The binder covered an exposed β-strand on its target, a bacterial zinc- or iron-chelating domain-containing protein. Around that strand lay a nonpolar patch with a proline-rich loop, the end of a helix, and a cluster of arginines.

Target sequence: MEGYRETDMCVRCGGKCCQLQPGHCLPSEFGSEEAVMDALNSGRYGVILLLDSDIRARVLRPHYKKRDQRVGCIFHQANGCELPWEDRPYGCRMLRPRERDGEHCKPEGISISEAARMWERSGYLPPMPYLGFE

Starting sequence of the 85-residue minibinder: NEVEDALTFLLQLFRKLKSGPSVRIDVLGDGETFALIIDRTKGTITAIDGKGESLTAPIKDVKEPFKDHEAIRAVARFVRERFRR

In silico complex, binder last:
């Protein structure tokens, strides 16, 4: 499975990556509309709607830690992520661990915008709403 | 327009989800962000702007939230006033 395993630095860190934002998921992590709806019904996953000049697409990722904030991940424990590595979102697995204190972990792989385009092609979400007719 | 699309998607998602006390979406747009939440237990819809300020409106009939035009307009107005200034 693609991604980076935890290092000794990650163990000492206690979840610095979880302090920022939850990583994005890919549609293949769920495999079906039913699996996606189950994840959303669990209350542990949410949807980000990207409405940029170049993009109109949605992406799943774990819910934020608190309802009124956009910081942290619902799976964050005091000493790291509660999910087994193989169950973590793509964006979390593709976060390259820093090598030294004072550095930042480096996101790699498919961007959130590219993932959102994959989500729209998957058909796992309800049709994107619009008010007009072409 | 982005506000109307986000509200429509929120309502579609709310209808498809059968459990959980609330449904939340986060919208990331050019120069502005906001969140929309329907609380099934309290029967409310909430908008939260990029600075964390919020408006909560009651939903008269949580079985048919899209018919509560007053609640939807209040939330939409709140976001529009903060989104495109």
């Amino acid at each position: 499975m693609e991604g980076y395993r935890e290092t000794d630095m990650c163990v000492r860190c206690g979840g610095k990556c979880c302090q920022l934002q939850p990583g994005h998921c890919l549609p293949s992590e769920f495999g079906s509309e039913e699996a996606v709806m189950d994840a959303l019904n669990s209350g542990r996953y949410g949807v980000i709607l990207l409405l940029d000049s170049d993009i109109r697409a949605r992406v799943l990722r774990p819910h934020y830690k608190k309802r009124d904030q956009r910081v942290g991940c619902i799976f964050h424990q005091a000493n790291g992520c509660e999910l087994p590595w193989e169950d973590r979102p793509y964006g979390c697995r593709m976060l390259r661990p820093r090598e030294r204190d004072g550095e930042h972990c480096k996101p790699e792989g498919i961007s959130i915008s590219e993932a959102a385009r994959m989500w729209e092609r998957s058909g796992y979400l309800p049709p994107m709403p619009y008010l007009g007719f072409e | 327009n982005e506000v109307e699309d986000a509200l429509t998607f929120l309502l579609q998602l709310f209808r498809k989800l059968k459990s959980g006390p609330s449904v939340r979406i986060d919208v990331l747009g050019d120069g502005e962000t906001f969140a929309l939440i329907i609380d099934r237990t309290k029967g409310t819809i909430t908008a939260i702007d990029g600075k964390g300020e919020s408006l909560t409106a009651p939903i008269k009939d949580v079985k048919e939230p899209f018919k509560d035009h007053e609640a939807i307009r209040a939330v939409a107005r709140f976001v529009r006033e903060r989104f495109r200034r």

The binder's first strand paired with target Val47, Leu49 and Leu51 through backbone hydrogen bonds, while its first helix lay against target Pro126 and Pro129. Each mutant was made from, and compared with, the best design so far, called the template. All structures and binding effects here were computed, and only experiments could confirm them.

## Mutant 1

The N1D+L13D+L17K variant showed greatly reduced predicted binding. Binder Leu17, in the loop after the first helix, had rested against target Met37, Leu40 and Asn41. Binder Leu13 had grazed target Leu40 and Val47, and binder Asn1 had grazed target Leu131. The mutant could not be placed reliably. Bringing charges to a largely nonpolar patch was a plausible cause, although no mutation was tested alone.

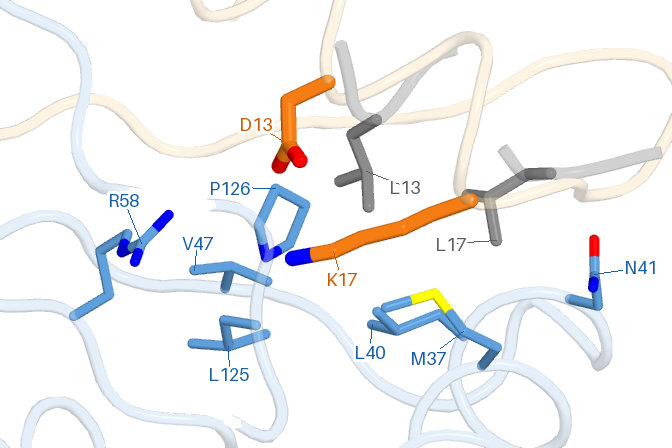
L17K and L13D are laid onto the earlier design's pose near target Met37, Leu40, Asn41 and Val47, with old side chains gray, new ones orange and target residues blue. Only one of the repeated predictions is pictured each time, with dashes for its possible hydrogen bonds; the text follows the consensus of the predictions, so the two can differ.

## Mutant 2

Modelling K18T+D26N suggested far poorer binding. Binder Asp26, on the pairing strand, had formed backbone hydrogen bonds with target Val47 and Leu49 and a salt bridge with target Arg70. The binder's loop residue Lys18 had bonded to target Asn41 through its backbone. No dependable complex emerged. Asparagine keeps aspartate's shape without its charge, so the lost charge was a likely contributor.

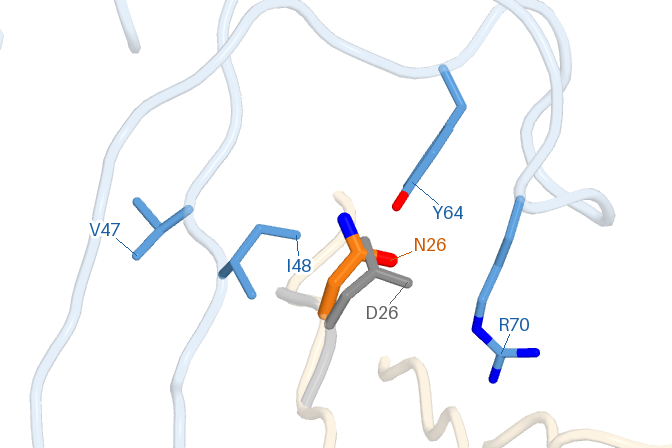
D26N is laid onto the earlier design's pose beside target Val47, Ile48, Tyr64 and Arg70.

## Mutant 3

Against the template, E4W+L17H lost heavily on predicted affinity, and its position on the target was uncertain. Glu4, in the binder's first helix, had made no steady contact. Suspicion therefore fell on binder position 17, where a polar histidine ring may have suited target Met37 and Leu40 less well than leucine.

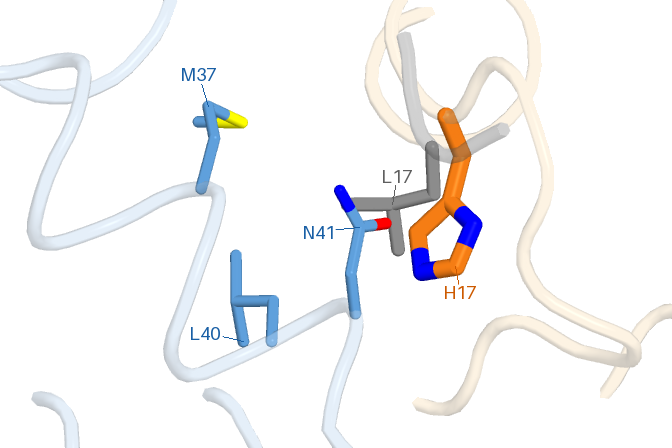
L17H is shown with target Met37, Leu40 and Asn41.

## Mutant 4

As a result of Q12F+D26L, much predicted affinity was lost. Gln12, in the binder's first helix, had only brushed the target's prolines, whereas binder Asp26 had been closely engaged. Leucine cannot form a salt bridge, which again hinted that position 26 needed an acid, though there was no trustworthy structure to inspect.

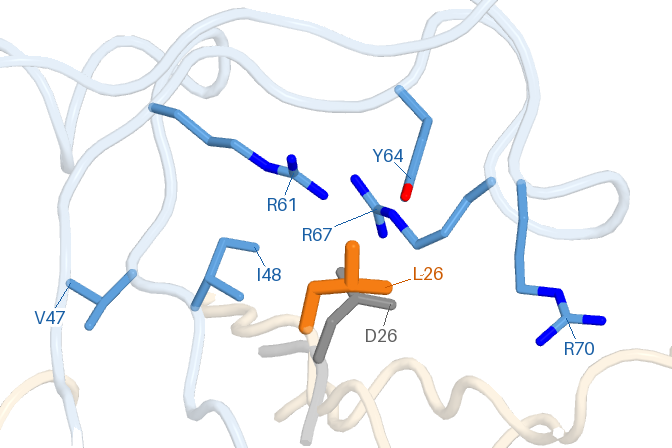
D26L is shown among target Val47, Ile48, Arg61, Tyr64, Arg67 and Arg70.

## Mutant 5

The Q12L+D30R variant showed essentially unchanged predicted binding, and the template was kept. Binder Leu12 stayed peripheral. The binder's loop residue Asp30 had sat near the like charge of target Asp52, but had also hydrogen-bonded to the backbone of target Leu51 and Ser53. Arginine removed both the repulsion and those bonds, so the effects may have cancelled.

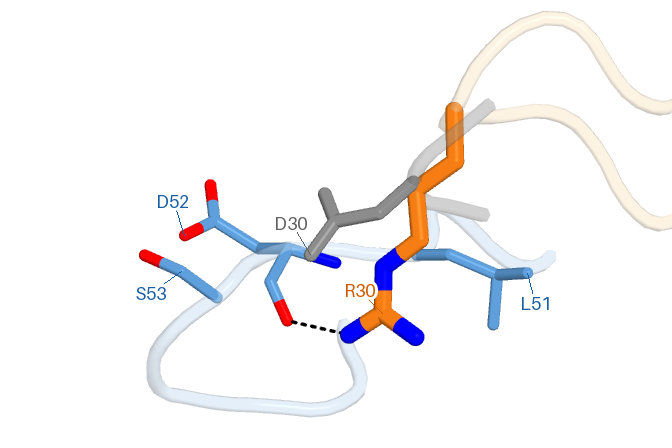
D30R is shown beside target Leu51, Asp52 and Ser53.

## Mutant 6

Modelling Q12E+L28N suggested about the same binding, and neither mutation was retained. On the pairing strand, binder Asn28 gave up leucine's packing against target Ile48 and Leu50 but kept the backbone bonds to target Leu49 and Leu51. Binder Glu12 remained marginal. The backbone thus seemed to matter more than the side chain at position 28.

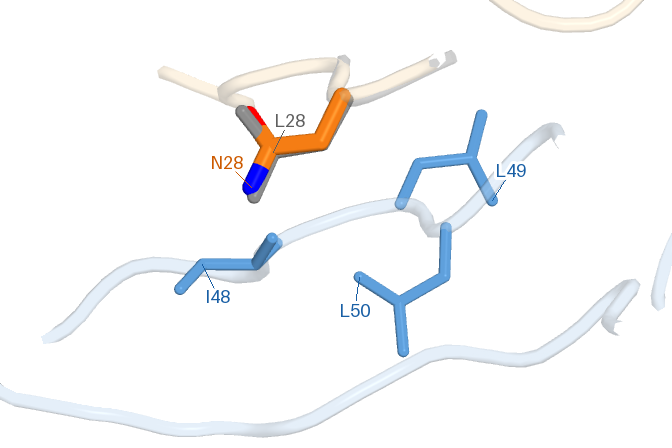
L28N is shown against target Ile48, Leu49 and Leu50.

## Mutant 7

Against the template, T8S+F9Y+R24M won on predicted affinity and replaced it. In the first helix, binder Tyr9 kept phenylalanine's contacts, added packing with target Leu49, Pro127 and Met128, and hydrogen-bonded to the backbone of target Pro126. Tyrosine suits such a site because its ring can lie against prolines while its hydroxyl reaches a carbonyl. Binder Ser8 touched target Pro129 less than threonine had.

On the pairing strand, binder Met24 removed a positive charge near target Arg70, packed against target His63 and Tyr64, and paired with the backbone of target Val47. Either region could have supplied the gain.

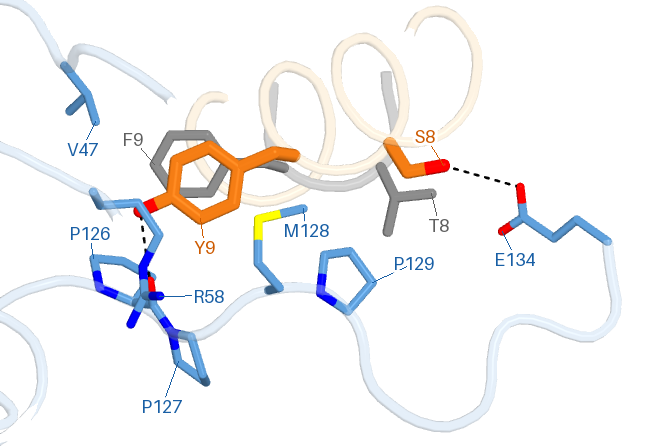
F9Y and T8S are shown with target Val47, Arg58 and Pro126 through Pro129.

## Mutant 8

With D5E+A35Q+D39W, predicted affinity was lost. Binder Glu5 preserved the first helix's salt bridge to target Arg56, so the cost probably arose in the second strand. There, binder Trp39 gave up aspartate's salt bridge to target Arg67 and found no steady partner, while binder Gln35 only skimmed target Arg70, against which alanine had packed.

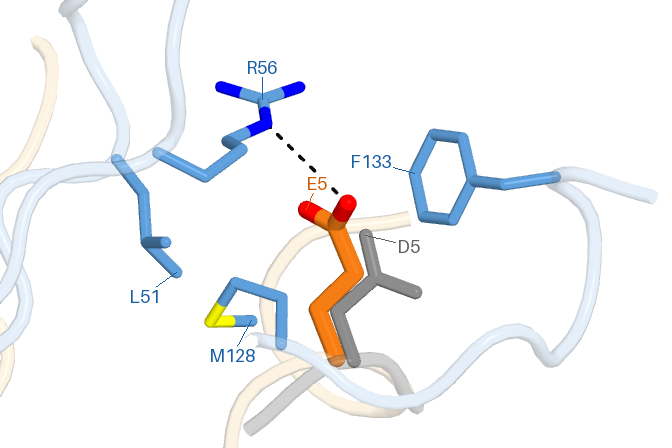
D5E is shown with target Leu51, Arg56, Met128 and Phe133.

## Mutant 9

The L13R+D26E variant showed sharply reduced predicted binding and had no reliable placement. In the template, binder Leu13 had lain against target Pro126, and binder Asp26 had bridged target Arg61 and Arg70 while hydrogen-bonding to target Tyr64. Glutamate preserved the charge, making a bulky, charged arginine on the nonpolar patch the likelier problem.

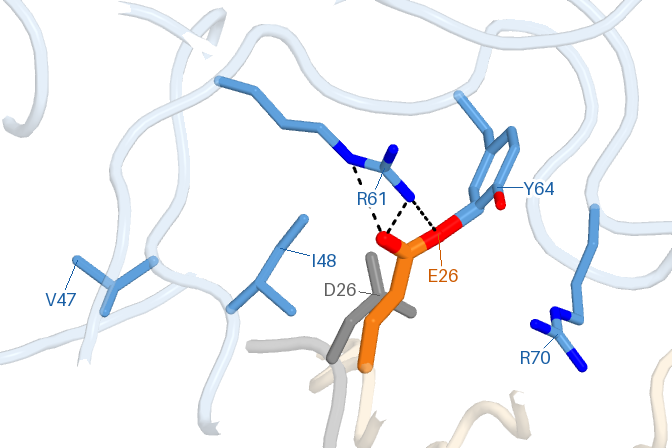
D26E is shown with target Val47, Ile48, Arg61, Tyr64 and Arg70.

## Mutant 10

Modelling K18L+V27L+F34Y suggested much poorer binding. Binder Leu18 made a backbone bond to target Asn41, binder Leu27 still met target Leu49 and Leu51, and binder Tyr34, in the second strand, hardly reached target Arg70. Elsewhere, binder Met24 lost its backbone pairing and binder Asp26 its bridge to target Arg70. The larger leucine may have shifted the pairing strand, but the contacts did not explain so large a loss.

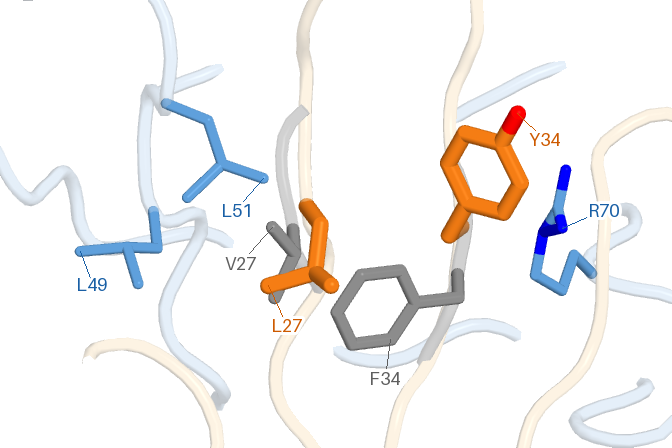
V27L and F34Y are shown with target Leu49, Leu51 and Arg70.

## Mutant 11

Against the template, Y9I+D26E tied on predicted affinity and was not adopted. Binder Ile9 lost tyrosine's hydrogen bond but still packed against target Leu49, Arg58, Met128 and Pro129, and new contacts from binder Ser8 and Gln12 may have compensated. Binder Glu26 kept aspartate's salt bridges and hydrogen bonds. Its acceptance here strengthened the case against L13R in mutant 9.

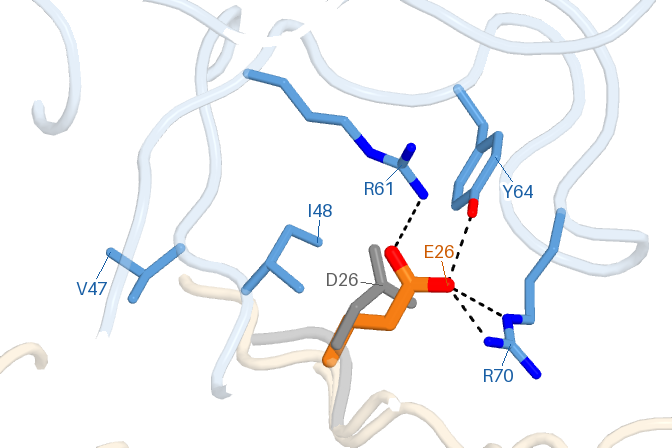
D26E is shown beside target Val47, Ile48, Arg61, Tyr64 and Arg70.

## Mutant 12

As a result of Y9Q+L17Q, predicted affinity fell. Binder Gln9 hydrogen-bonded to target Arg58 but lost hold of target Val47 and the prolines. Binder Gln17 bonded to the backbone of target Leu40 but no longer packed against target Met37. The new hydrogen bonds apparently did not repay the lost nonpolar contact.

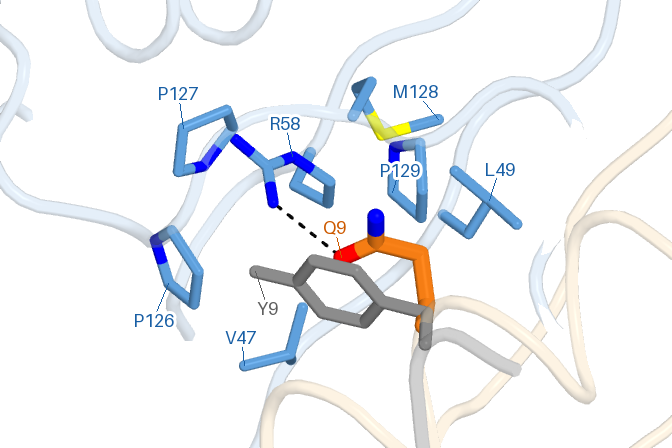
Y9Q is shown with target Val47, Leu49, Arg58 and Pro126 through Pro129.

## Mutant 13

The Y9Q+S19H variant showed far weaker predicted binding, with no credible bound arrangement. It removed both the ring of binder Tyr9 and the hydroxyl of binder Ser19, a loop residue that had hydrogen-bonded to target Asn41. Glutamine at position 9 again accompanied a loss, but its share could not be separated from the histidine's.

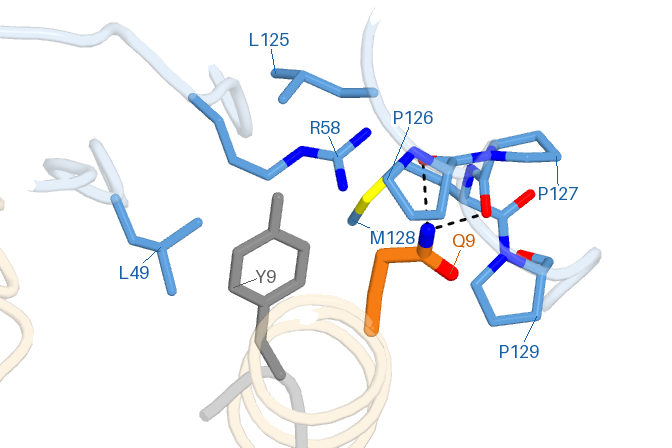
Y9Q is shown near target Leu49, Arg58 and Leu125 through Pro129.

## Mutant 14

Modelling Q12M+I48R suggested little change in binding, so the template stood. Binder Met12 traded a hydrogen bond to the backbone of target Pro127 for packing against target Pro126 and Pro129. In the third strand, binder Arg48 traded packing against target Asp68 and Arg70 for a salt bridge with that aspartate. The exchanges appeared to balance overall.

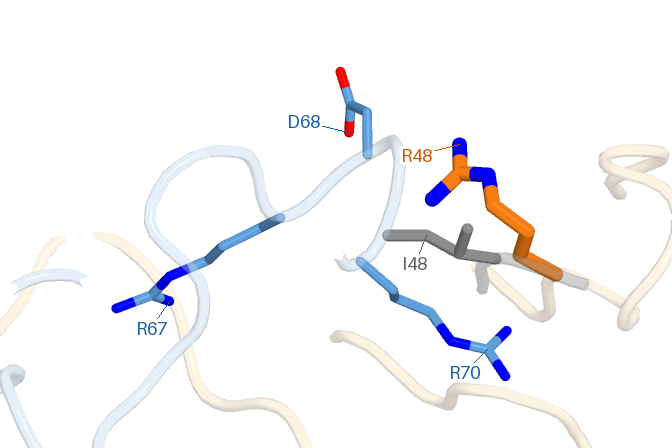
Binder mutation I48R is shown with target Arg67, Asp68 and Arg70.

## Mutant 15

Against the template, D30R+I72L won on predicted affinity, and both mutations were carried forward. Binder Arg30 removed the like charge beside target Asp52 and bonded to it through the backbone, without a salt bridge. Leu72, in the binder's second helix, gained contact with target Phe133. Unlike in mutant 5, binder Asp30 had no hydrogen bonds left to forfeit, which may explain the different outcome, although I72L could also have been responsible.

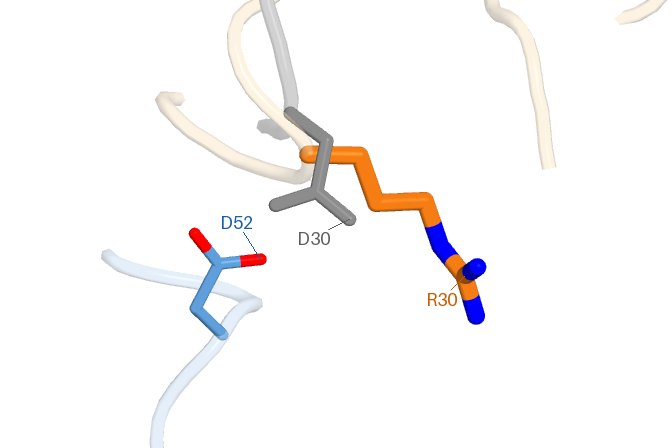
D30R is shown beside target Asp52.

## Mutant 16

As a result of G20R+L28I, predicted affinity was gained, and this mutant became the template. Binder Arg20 reached from its loop to target Asn41 and Gly43, where glycine had made no lasting contact. Binder Ile28 kept leucine's packing and backbone bonds, and its β-branched side chain may have favored the strand conformation. The gain, attributable to neither mutation alone, came even though binder Asp26 and Asp39 lost their salt bridges to target Arg70 and Arg67, respectively.

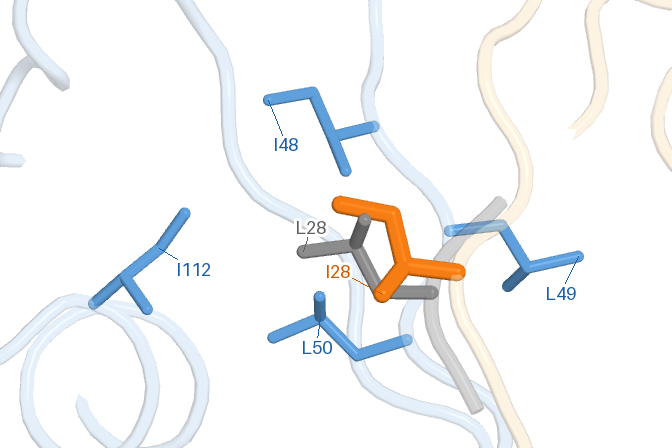
L28I is shown with target Ile48, Leu49, Leu50 and Ile112.

## What the predictions favored

Mutant 16 was the best design overall. It carried T8S+F9Y+G20R+R24M+L28I+D30R+I72L and was predicted to bind far better than the starting design.

Final sequence: NEVEDALSYLLQLFRKLKSRPSVMIDVIGRGETFALIIDRTKGTITAIDGKGESLTAPIKDVKEPFKDHEALRAVARFVRERFRR

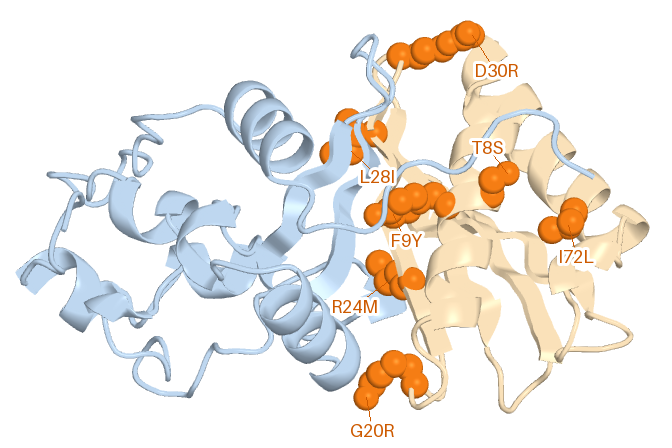
The final complex is shown with the target pale blue, the binder pale orange and the side chains that differ from the start as orange spheres.

Because mutations always came in groups, the preferences at single positions remained inferences. The predictions favored a binder strand paired with target Val47, Leu49 and Leu51 through the backbones of binder positions 26 and 28. Position 26 did best with an acid facing target Arg61 and Tyr64, whereas position 28 accepted leucine, isoleucine or asparagine.

Beside that strand, they favored nonpolar cover for target Leu40, Val47 and the prolines: tyrosine or isoleucine at binder position 9, and leucines at 13 and 17. Toward the edges, the best binder had an acid at 5 for target Arg56, methionine at 24 beside target Arg70, and arginines at 20 and 30 near target Asn41 and Asp52, respectively. Binder position 12 tolerated several side chains.

The changes to avoid in the binder, by these predictions, were a charge at 13, a polar or charged residue at 17, glutamine at 9, and a neutral residue at 26.